# Fitting a minibinder to a core-binding domain protein

Look first at a tryptophan on the target, its broad ring sitting between two arginines along a helix. It marks one end of our site on a core-binding (CB) domain-containing protein from Kiritimatiellales.

Here is the target: MAKEHVKRKMSGKEQVFWGKYAEKLAKYGVSGRNAEWHVRRAQEFVYGLDGLKLNAVSSAYLDSYLDVLGRTPGFKVWQLRQVIYALRILFLEMTELDWPAAYDWKKGSGRLIRHFGIQLPWQAVF

And here is our starting minibinder, 66 residues long: STEGLSPRERLIERSLRSAIELFLKVRSRIPPGASDEEAFAISDAAIAELRDRSRAAFDDPAGDEQ

The predicted pose of the binder on its target:
């Protein structure tokens, strides 16, 4: 029996919310450790909202969040894509918002070019 | 003056700063070359710390969205 730090038990509402999110990940074919990382990416976002309700988040808020992540030293392309994919599922499946269906979830590649100065012909990505 | 940021705009700005700070905190704790398991444990611990402060959002949905 490994000795671990004492983890605070989630409230009932938290357990229902993250349980449902995990079920939605399976719907999108995300499983195993990859699913656990997706949960962590979504949790970093949700628990960071600091009083702002998830249903009150705008596309501009998300744009700004992703822009800063893309400028973070040591943050790799695949890591940003993982965040974008985890948040896509979060916003499409766990909110009442309309804008997520129309949001351009693929624009993360442009953020990586702009923020990291990557010399790639990203014009072909559009 | 009241022409500055509205209370809602201040909440949004504070929220965005908070979300970014949490992300940066998690990243700063992960040493270069950390294993997947080590990085996961660090992320989990950092989220658990902030979860205590965020519990009210799940238990009392009332807020400025009304």
């Amino acid at each position: 029996m490994a000795k671990e730090h004492v983890k605070r038990k989630m409230s009932g509402k938290e357990q229902v919310f993250w349980g449902k999110y995990a079920e939605k990940l399976a719907k999108y074919g995300v499983s195993g450790r990859n699913a656990e990382w997706h949960v962590r990416r979504a949790q970093e976002f949700v628990y960071g909202l600091d009083g702002l309700k998830l249903n009150a988040v705008s596309s501009a808020y998300l744009d700004s969040y992703l822009d800063v992540l893309g400028r973070t030293p040591g943050f790799k392309v695949w890591q940003l894509r993982q965040v974008i994919y985890a948040l896509r599922i979060l916003f499409l499946e766990m909110t009442e918002l309309d804008w997520p269906a129309a949001y351009d979830w693929k624009k993360g590649s442009g953020r990586l070019i702009r923020h990291f100065g990557i010399q790639l012909p990203w014009q072909a990505v559009f | 003056s009241t022409e500055g940021l509205s209370p809602r705009e201040r909440l949004i700005e504070r929220s965005l700063r908070s979300a970014i700070e949490l992300f940066l905190k998690v990243r700063s704790r992960i040493p270069p070359g950390a294993s997947d398991e080590e990085a996961f444990a660090i992320s989990d611990a950092a989220i658990a710390e902030l979860r205590d402060r965020s519990r009210a959002a799940f238990d009392d949905p009332a807020g400025d969205e009304q």

None of these binders has been made or tested; every structure and outcome is computed.

That tryptophan is W37. The binder's second helix runs past it toward target Y47, while its first helix lies against target G48, Y61 and Y65. Each step makes substitutions in the working design, meaning the best one so far.

## 1. L16I

We begin in the first helix, where binder L16 rests against target Y61, S64 and Y65. Compared with the working design, L16I is predicted to bind far worse. Isoleucine touches target S64 and V68 but leaves both tyrosines, perhaps because it branches too near the backbone. We keep leucine.

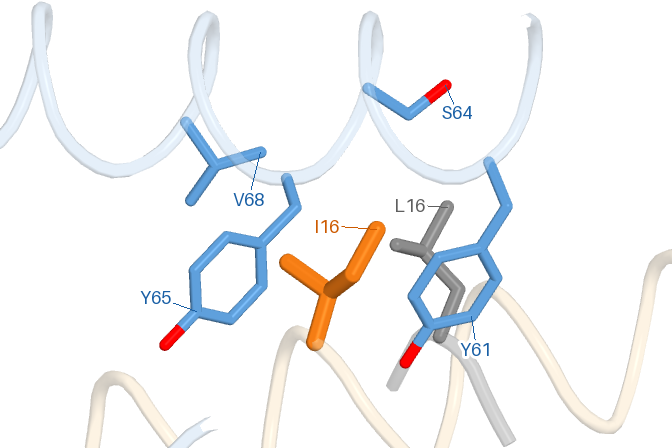
L16I, with the old side chain in gray, the new in orange, and target Y61, S64, Y65 and V68 in blue. In every panel, a dashed line is a polar contact in that particular model; a bond that most other predictions lack is treated as absent in the text.

## 2. R27Q

Farther along, binder R27 leans on target F75 and hydrogen-bonds to the G74 backbone. For R27Q, predicted affinity is improved. Glutamine keeps the F75 contact, and shedding a positive charge may suit this arginine-rich site, although the contacts alone don't explain the gain. We carry it forward.

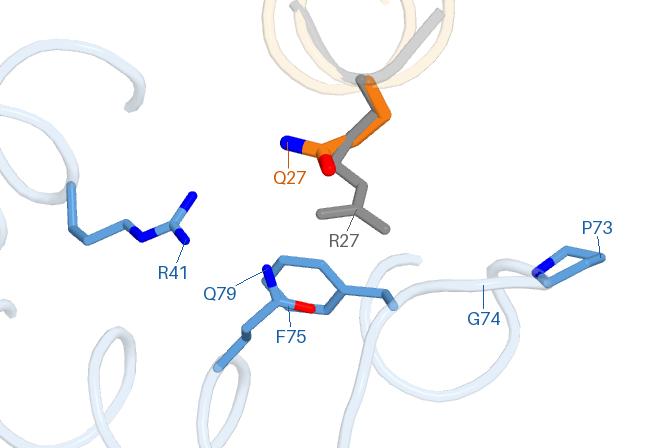
R27Q beside target R41, G74, F75 and Q79.

## 3. D64N

In the binder's tail, D64 just grazes target K53. D64N presumably leaves binding on par with the working design. Asparagine finds no lasting partner, suggesting that the charge matters little here. We stay with aspartate.

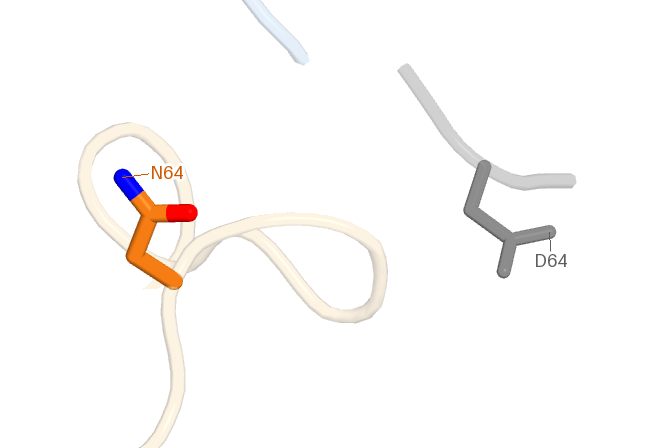
D64N, with the old binder overlaid on the new pose and no target residue near enough to draw.

## 4. I12V and F23I

In the first helix, binder I12 touches target L52, and binder F23 meets target L69, T72 and F75. If you make I12V and F23I, predicted binding goes up. Valine adds target Y61, while isoleucine trades T72 for target E44 and Y65. Binder I20 and L24 also gain contacts, so the smaller side chains may let the helix settle more snugly. Both substitutions join the working design.

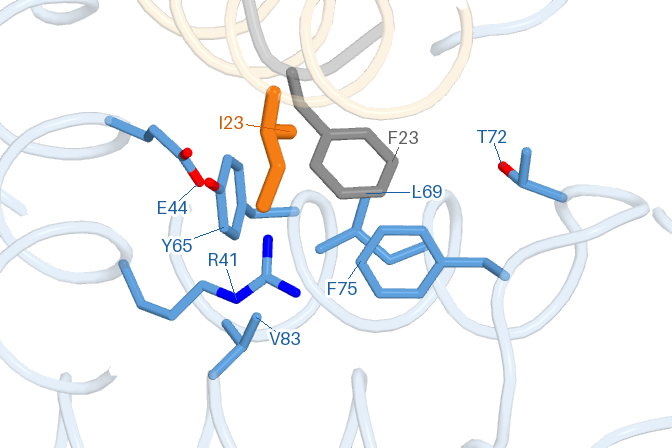
F23I among target E44, Y65, L69, T72 and F75.

## 5. I23F and D60S

Binder I23 now touches target E44, Y65, L69 and F75, while D60 in the binder's tail has no regular partner. I23F with D60S gives a computed loss in affinity. Serine brushes target K53, and phenylalanine resumes its earlier contacts, giving up E44 and Y65. Together with the previous step, this points toward isoleucine at 23, though neither comparison isolates it. We take neither substitution.

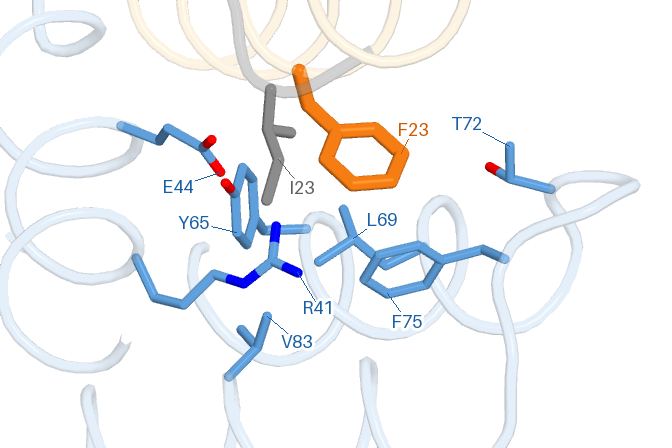
I23F among target E44, Y65, L69, T72 and F75.

## 6. L16N, I47V and D59E

Binder L16 sits on target Y61, S64 and Y65; I47, in the second helix, meets target Q43, E44 and Y47; and D59, in the tail, skims target K53. With L16N, I47V and D59E, predicted affinity falls far below the working design's. No reliable bound arrangement emerges. Putting a polar amide against the tyrosines is one plausible cause, but we cannot separate the three, and we drop them all.

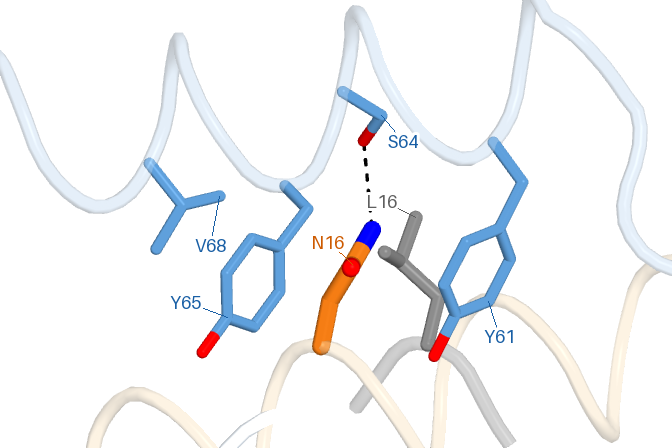
L16N with target Y61, S64, Y65 and V68.

## 7. E37R and S43T

On the second helix, binder E37 forms a salt bridge with target R33, and binder S43 touches target R40 and hydrogen-bonds to E44. The variant with E37R and S43T is judged far worse in predicted binding. The salt bridge disappears, and threonine touches E44 without the hydrogen bond. Either loss could matter, as could repulsion between arginines. Both are set aside.

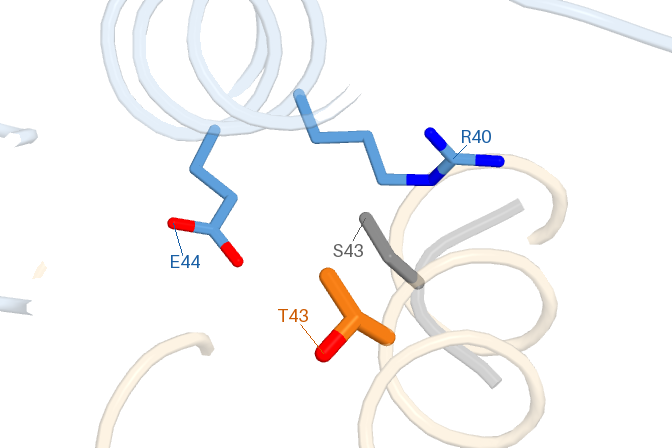
S43T beside target R40 and E44.

## 8. S15L, E21Y and Q27F

Binder S15 hydrogen-bonds to target Y61 and the L49 backbone, while binder E21 has no steady partner. In the current model, binder Q27 touches target F75 and bonds to G74 and Q79. For S15L, E21Y and Q27F, expected affinity is severely compromised. There is no trustworthy complex to inspect, but leucine and phenylalanine cannot supply those side-chain hydrogen bonds, which may contribute. The working design stands.

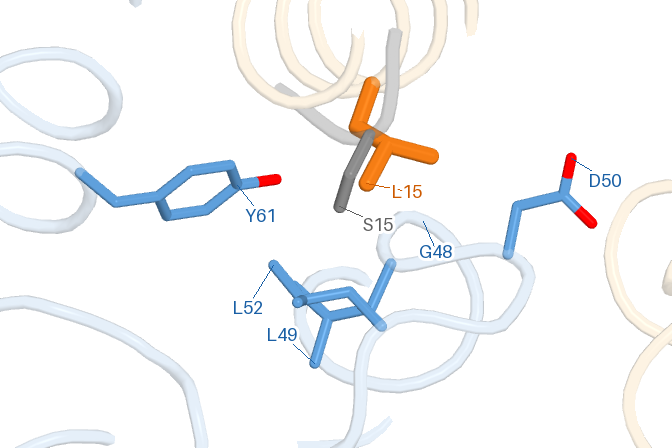
S15L with target G48, L49, D50, L52 and Y61.

## 9. D44E

Binder D44, on the second helix, forms a salt bridge with target R40. D44E is predicted to make a far inferior binder. Glutamate has the same charge yet hardly contacts R40, so the pairing seems to depend on side-chain length. Aspartate stays.

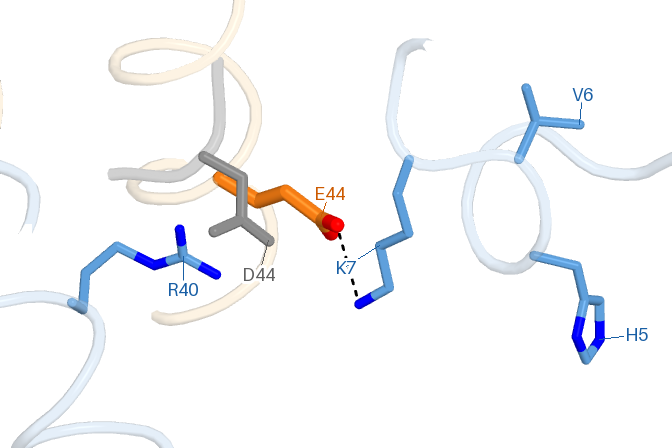
D44E near target H5, V6, K7 and R40.

## 10. L11M

Early in the first helix, binder L11 lightly brushes the target loop at D50, G51 and L52. Make L11M, and modelled binding stays about where it is. Methionine only grazes L52, so one flexible, greasy side chain apparently serves as well as the other. We retain leucine.

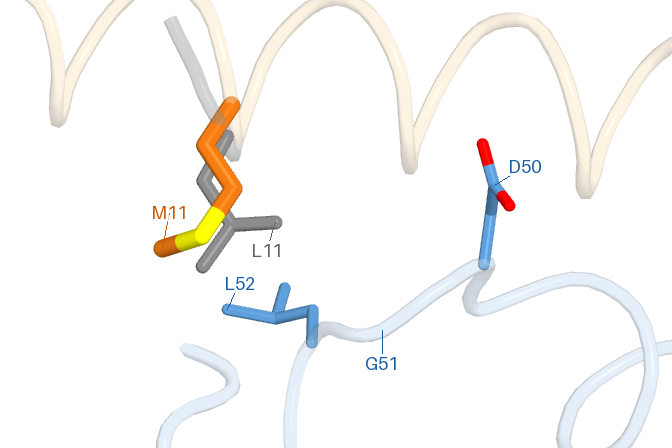
L11M beside target D50, G51 and L52.

## 11. F58A

Just beyond the second helix, binder F58 lies against target E14, W18, V46 and Y47. F58A brings a predicted loss in affinity. Alanine holds on to E14 alone, probably because it is too small to reach the hydrophobic patch. We keep the ring.

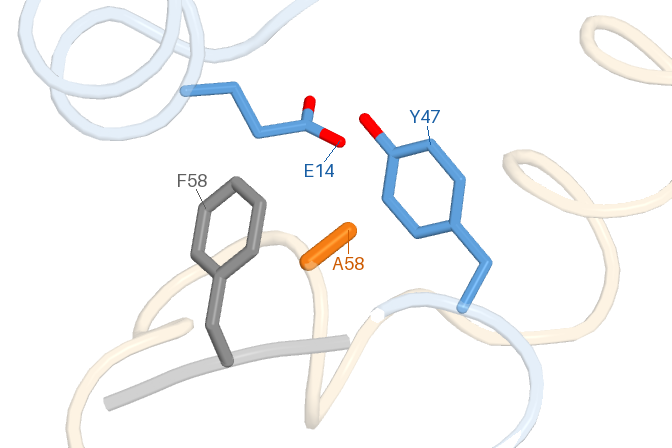
F58A, with the old binder overlaid on the new pose, beside target E14 and Y47.

## 12. L11F

We return to binder L11 and its glancing contact with target D50, G51 and L52. With L11F, computed affinity decreases. The ring does settle onto G51 and L52, but binder V12 loses its own contact with L52, and other contacts shift along both helices. Extra bulk here may disturb the wider fit, so leucine remains.

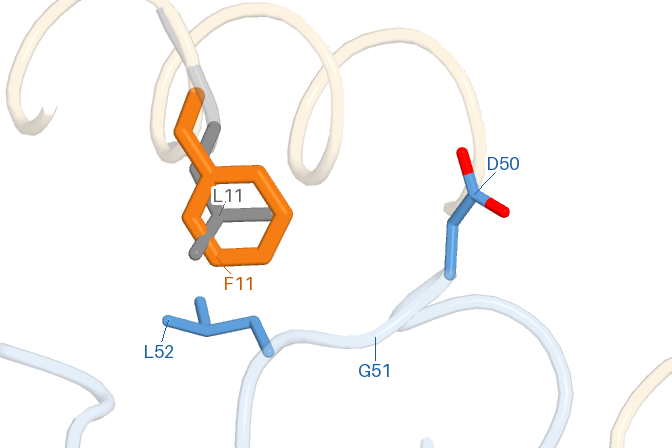
L11F beside target D50, G51 and L52.

## 13. S15A, L22Q and A39R

Binder S15 bonds to target L49 and Y61, binder L22 rests on target E44 and Y47, and binder A39 touches target W37. With S15A, L22Q and A39R, modelled binding is judged far worse. Arginine still touches W37, but alanine loses the serine's hydrogen bonds, and glutamine makes no stable contact. Binder R14 also loses its salt bridge to target D50. Suspicion again falls on position 15, though it never changes alone. We discard all three.

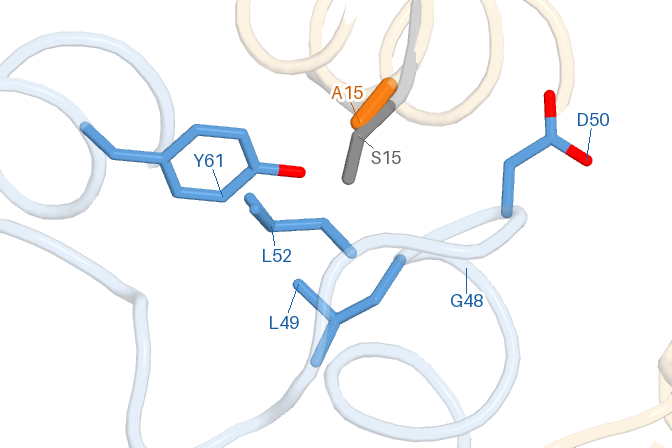
S15A with target G48, L49, D50, L52 and Y61.

## 14. R51L

Late in the second helix, binder R51 pairs with target E14 and lies against Y47. For R51L, predicted affinity is compromised. Leucine keeps Y47 and picks up target R8, but those contacts apparently cannot make up for the salt bridge. Arginine stays.

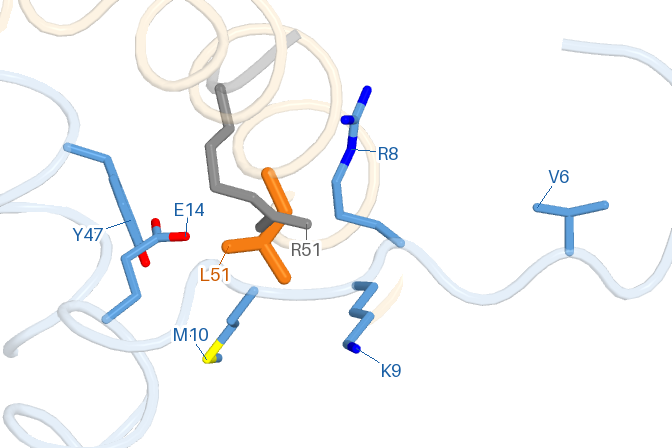
R51L among target R8, M10, E14 and Y47.

## 15. A46V

Binder A46, also in the second helix, has no persistent contact with the target. A46V is expected to leave binding far inferior to the working design's. Valine makes no such contact either, yet binder D36 loses its packing against target R33 and W37, and binder L24 leaves target L69. Perhaps the larger side chain alters how the binder's helices sit together. We keep alanine.

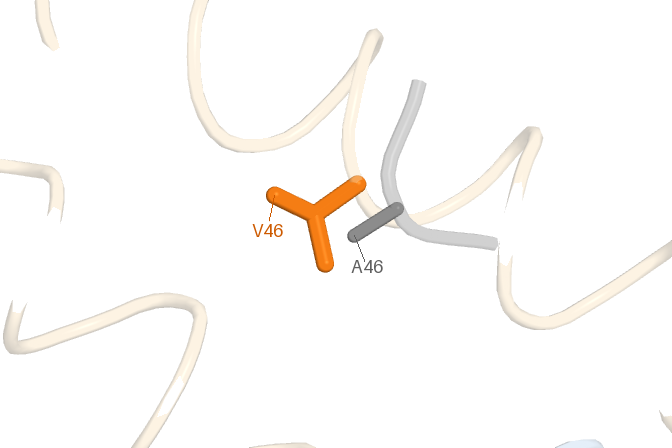
A46V, with no target residue near enough to draw.

## 16. F40Y and I47L

Binder F40 spreads across target R33, E36, W37 and R40, and binder I47 touches target Q43, E44 and Y47. If you make F40Y and I47L, predicted binding goes down. Tyrosine keeps the ring's contacts and adds a hydrogen bond to R40, while leucine trades Y47 for R40. Binder D36 loses packing too, so the rearrangement may cost more than the bond returns. Neither substitution is kept.

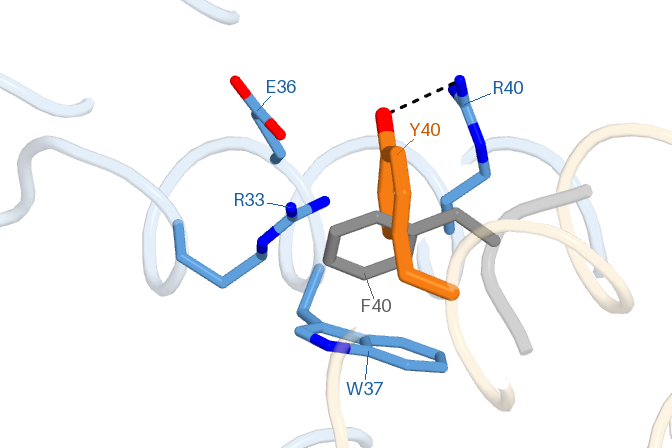
F40Y against target R33, E36, W37 and R40.

## 17. A19E

In the middle of the first helix, binder A19 sits against target G48 and Y65, with a backbone hydrogen bond to the glycine. A19E gives a large predicted loss in affinity. Glutamate additionally reaches target F45 and Y61, while binder L22, I23 and L24 each lose contact. The likely trouble is a bulky, charged group wedged among aromatic rings. Alanine remains.

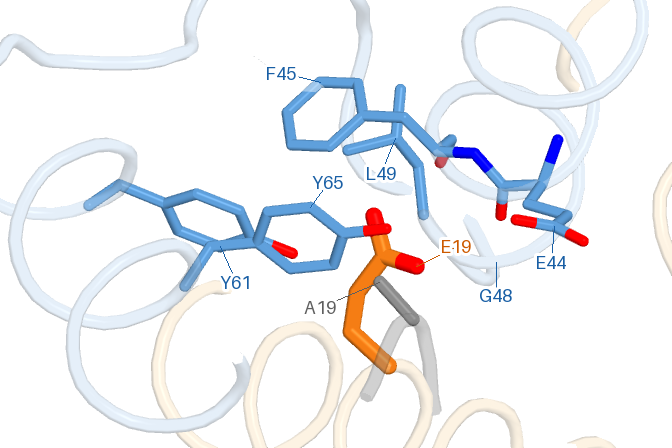
A19E among target F45, G48, Y61 and Y65.

## 18. R8H, E13I and L50F

Binder R8 and E13, in the first helix, have no steady target partners, and L50, in the second, rests on target Y47. With R8H, E13I and L50F, computed affinity increases. Histidine grazes target L52, isoleucine has no regular partner, and phenylalanine only brushes target Y47 and G48. These light contacts don't explain the gain, and no single substitution can claim it. We adopt all three.

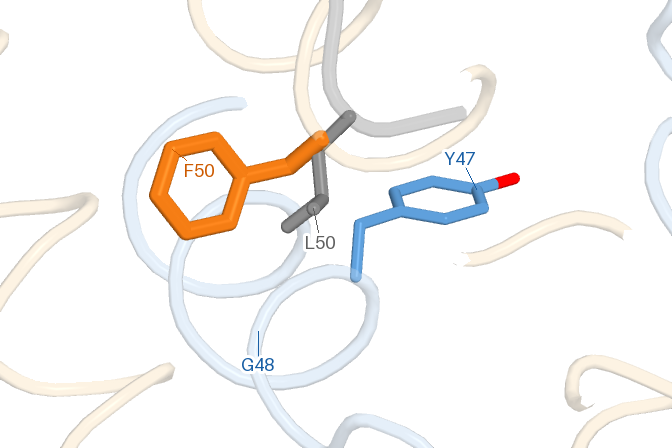
L50F beside target Y47 and G48.

## What this target wants

The best design carries R8H, I12V, E13I, F23I, R27Q and L50F. Its interface is modelled with confidence, and it is predicted to bind far better than the start.

Here is its sequence: STEGLSPHERLVIRSLRSAIELILKVQSRIPPGASDEEAFAISDAAIAEFRDRSRAAFDDPAGDEQ

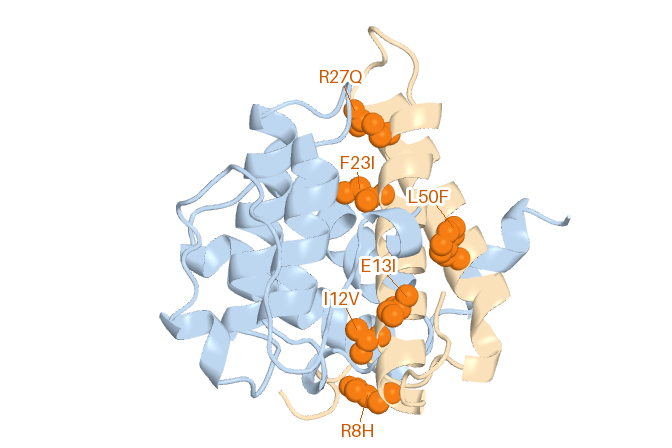
The final complex, with the target in pale blue, the binder in pale orange, and side chains that differ from the start as orange spheres.

On the binder's first helix, the predictions favor leucine at 16 against target Y61 and Y65, a small alanine at 19 over target G48, and glutamine over arginine at 27. Combined substitutions suggest, less firmly, a hydrogen-bonding serine at 15 and aliphatic side chains at 12, 22 and 23.

On the second helix and beyond, they favor aspartate at 44 for target R40, arginine at 51 near target E14 and Y47, and phenylalanine at 58. Glutamate at 37, phenylalanine at 40, serine at 43 and isoleucine at 47 also look worth keeping, as does the trio of binder H8, I13 and F50, though all of these change only in groups.

The predictions argue against extra bulk at 19 or 46, a ring at 11, and giving up established salt bridges. Even conservative substitutions deserve care, since a shifted branch at 16 or one more carbon at 44 is enough for a large predicted loss.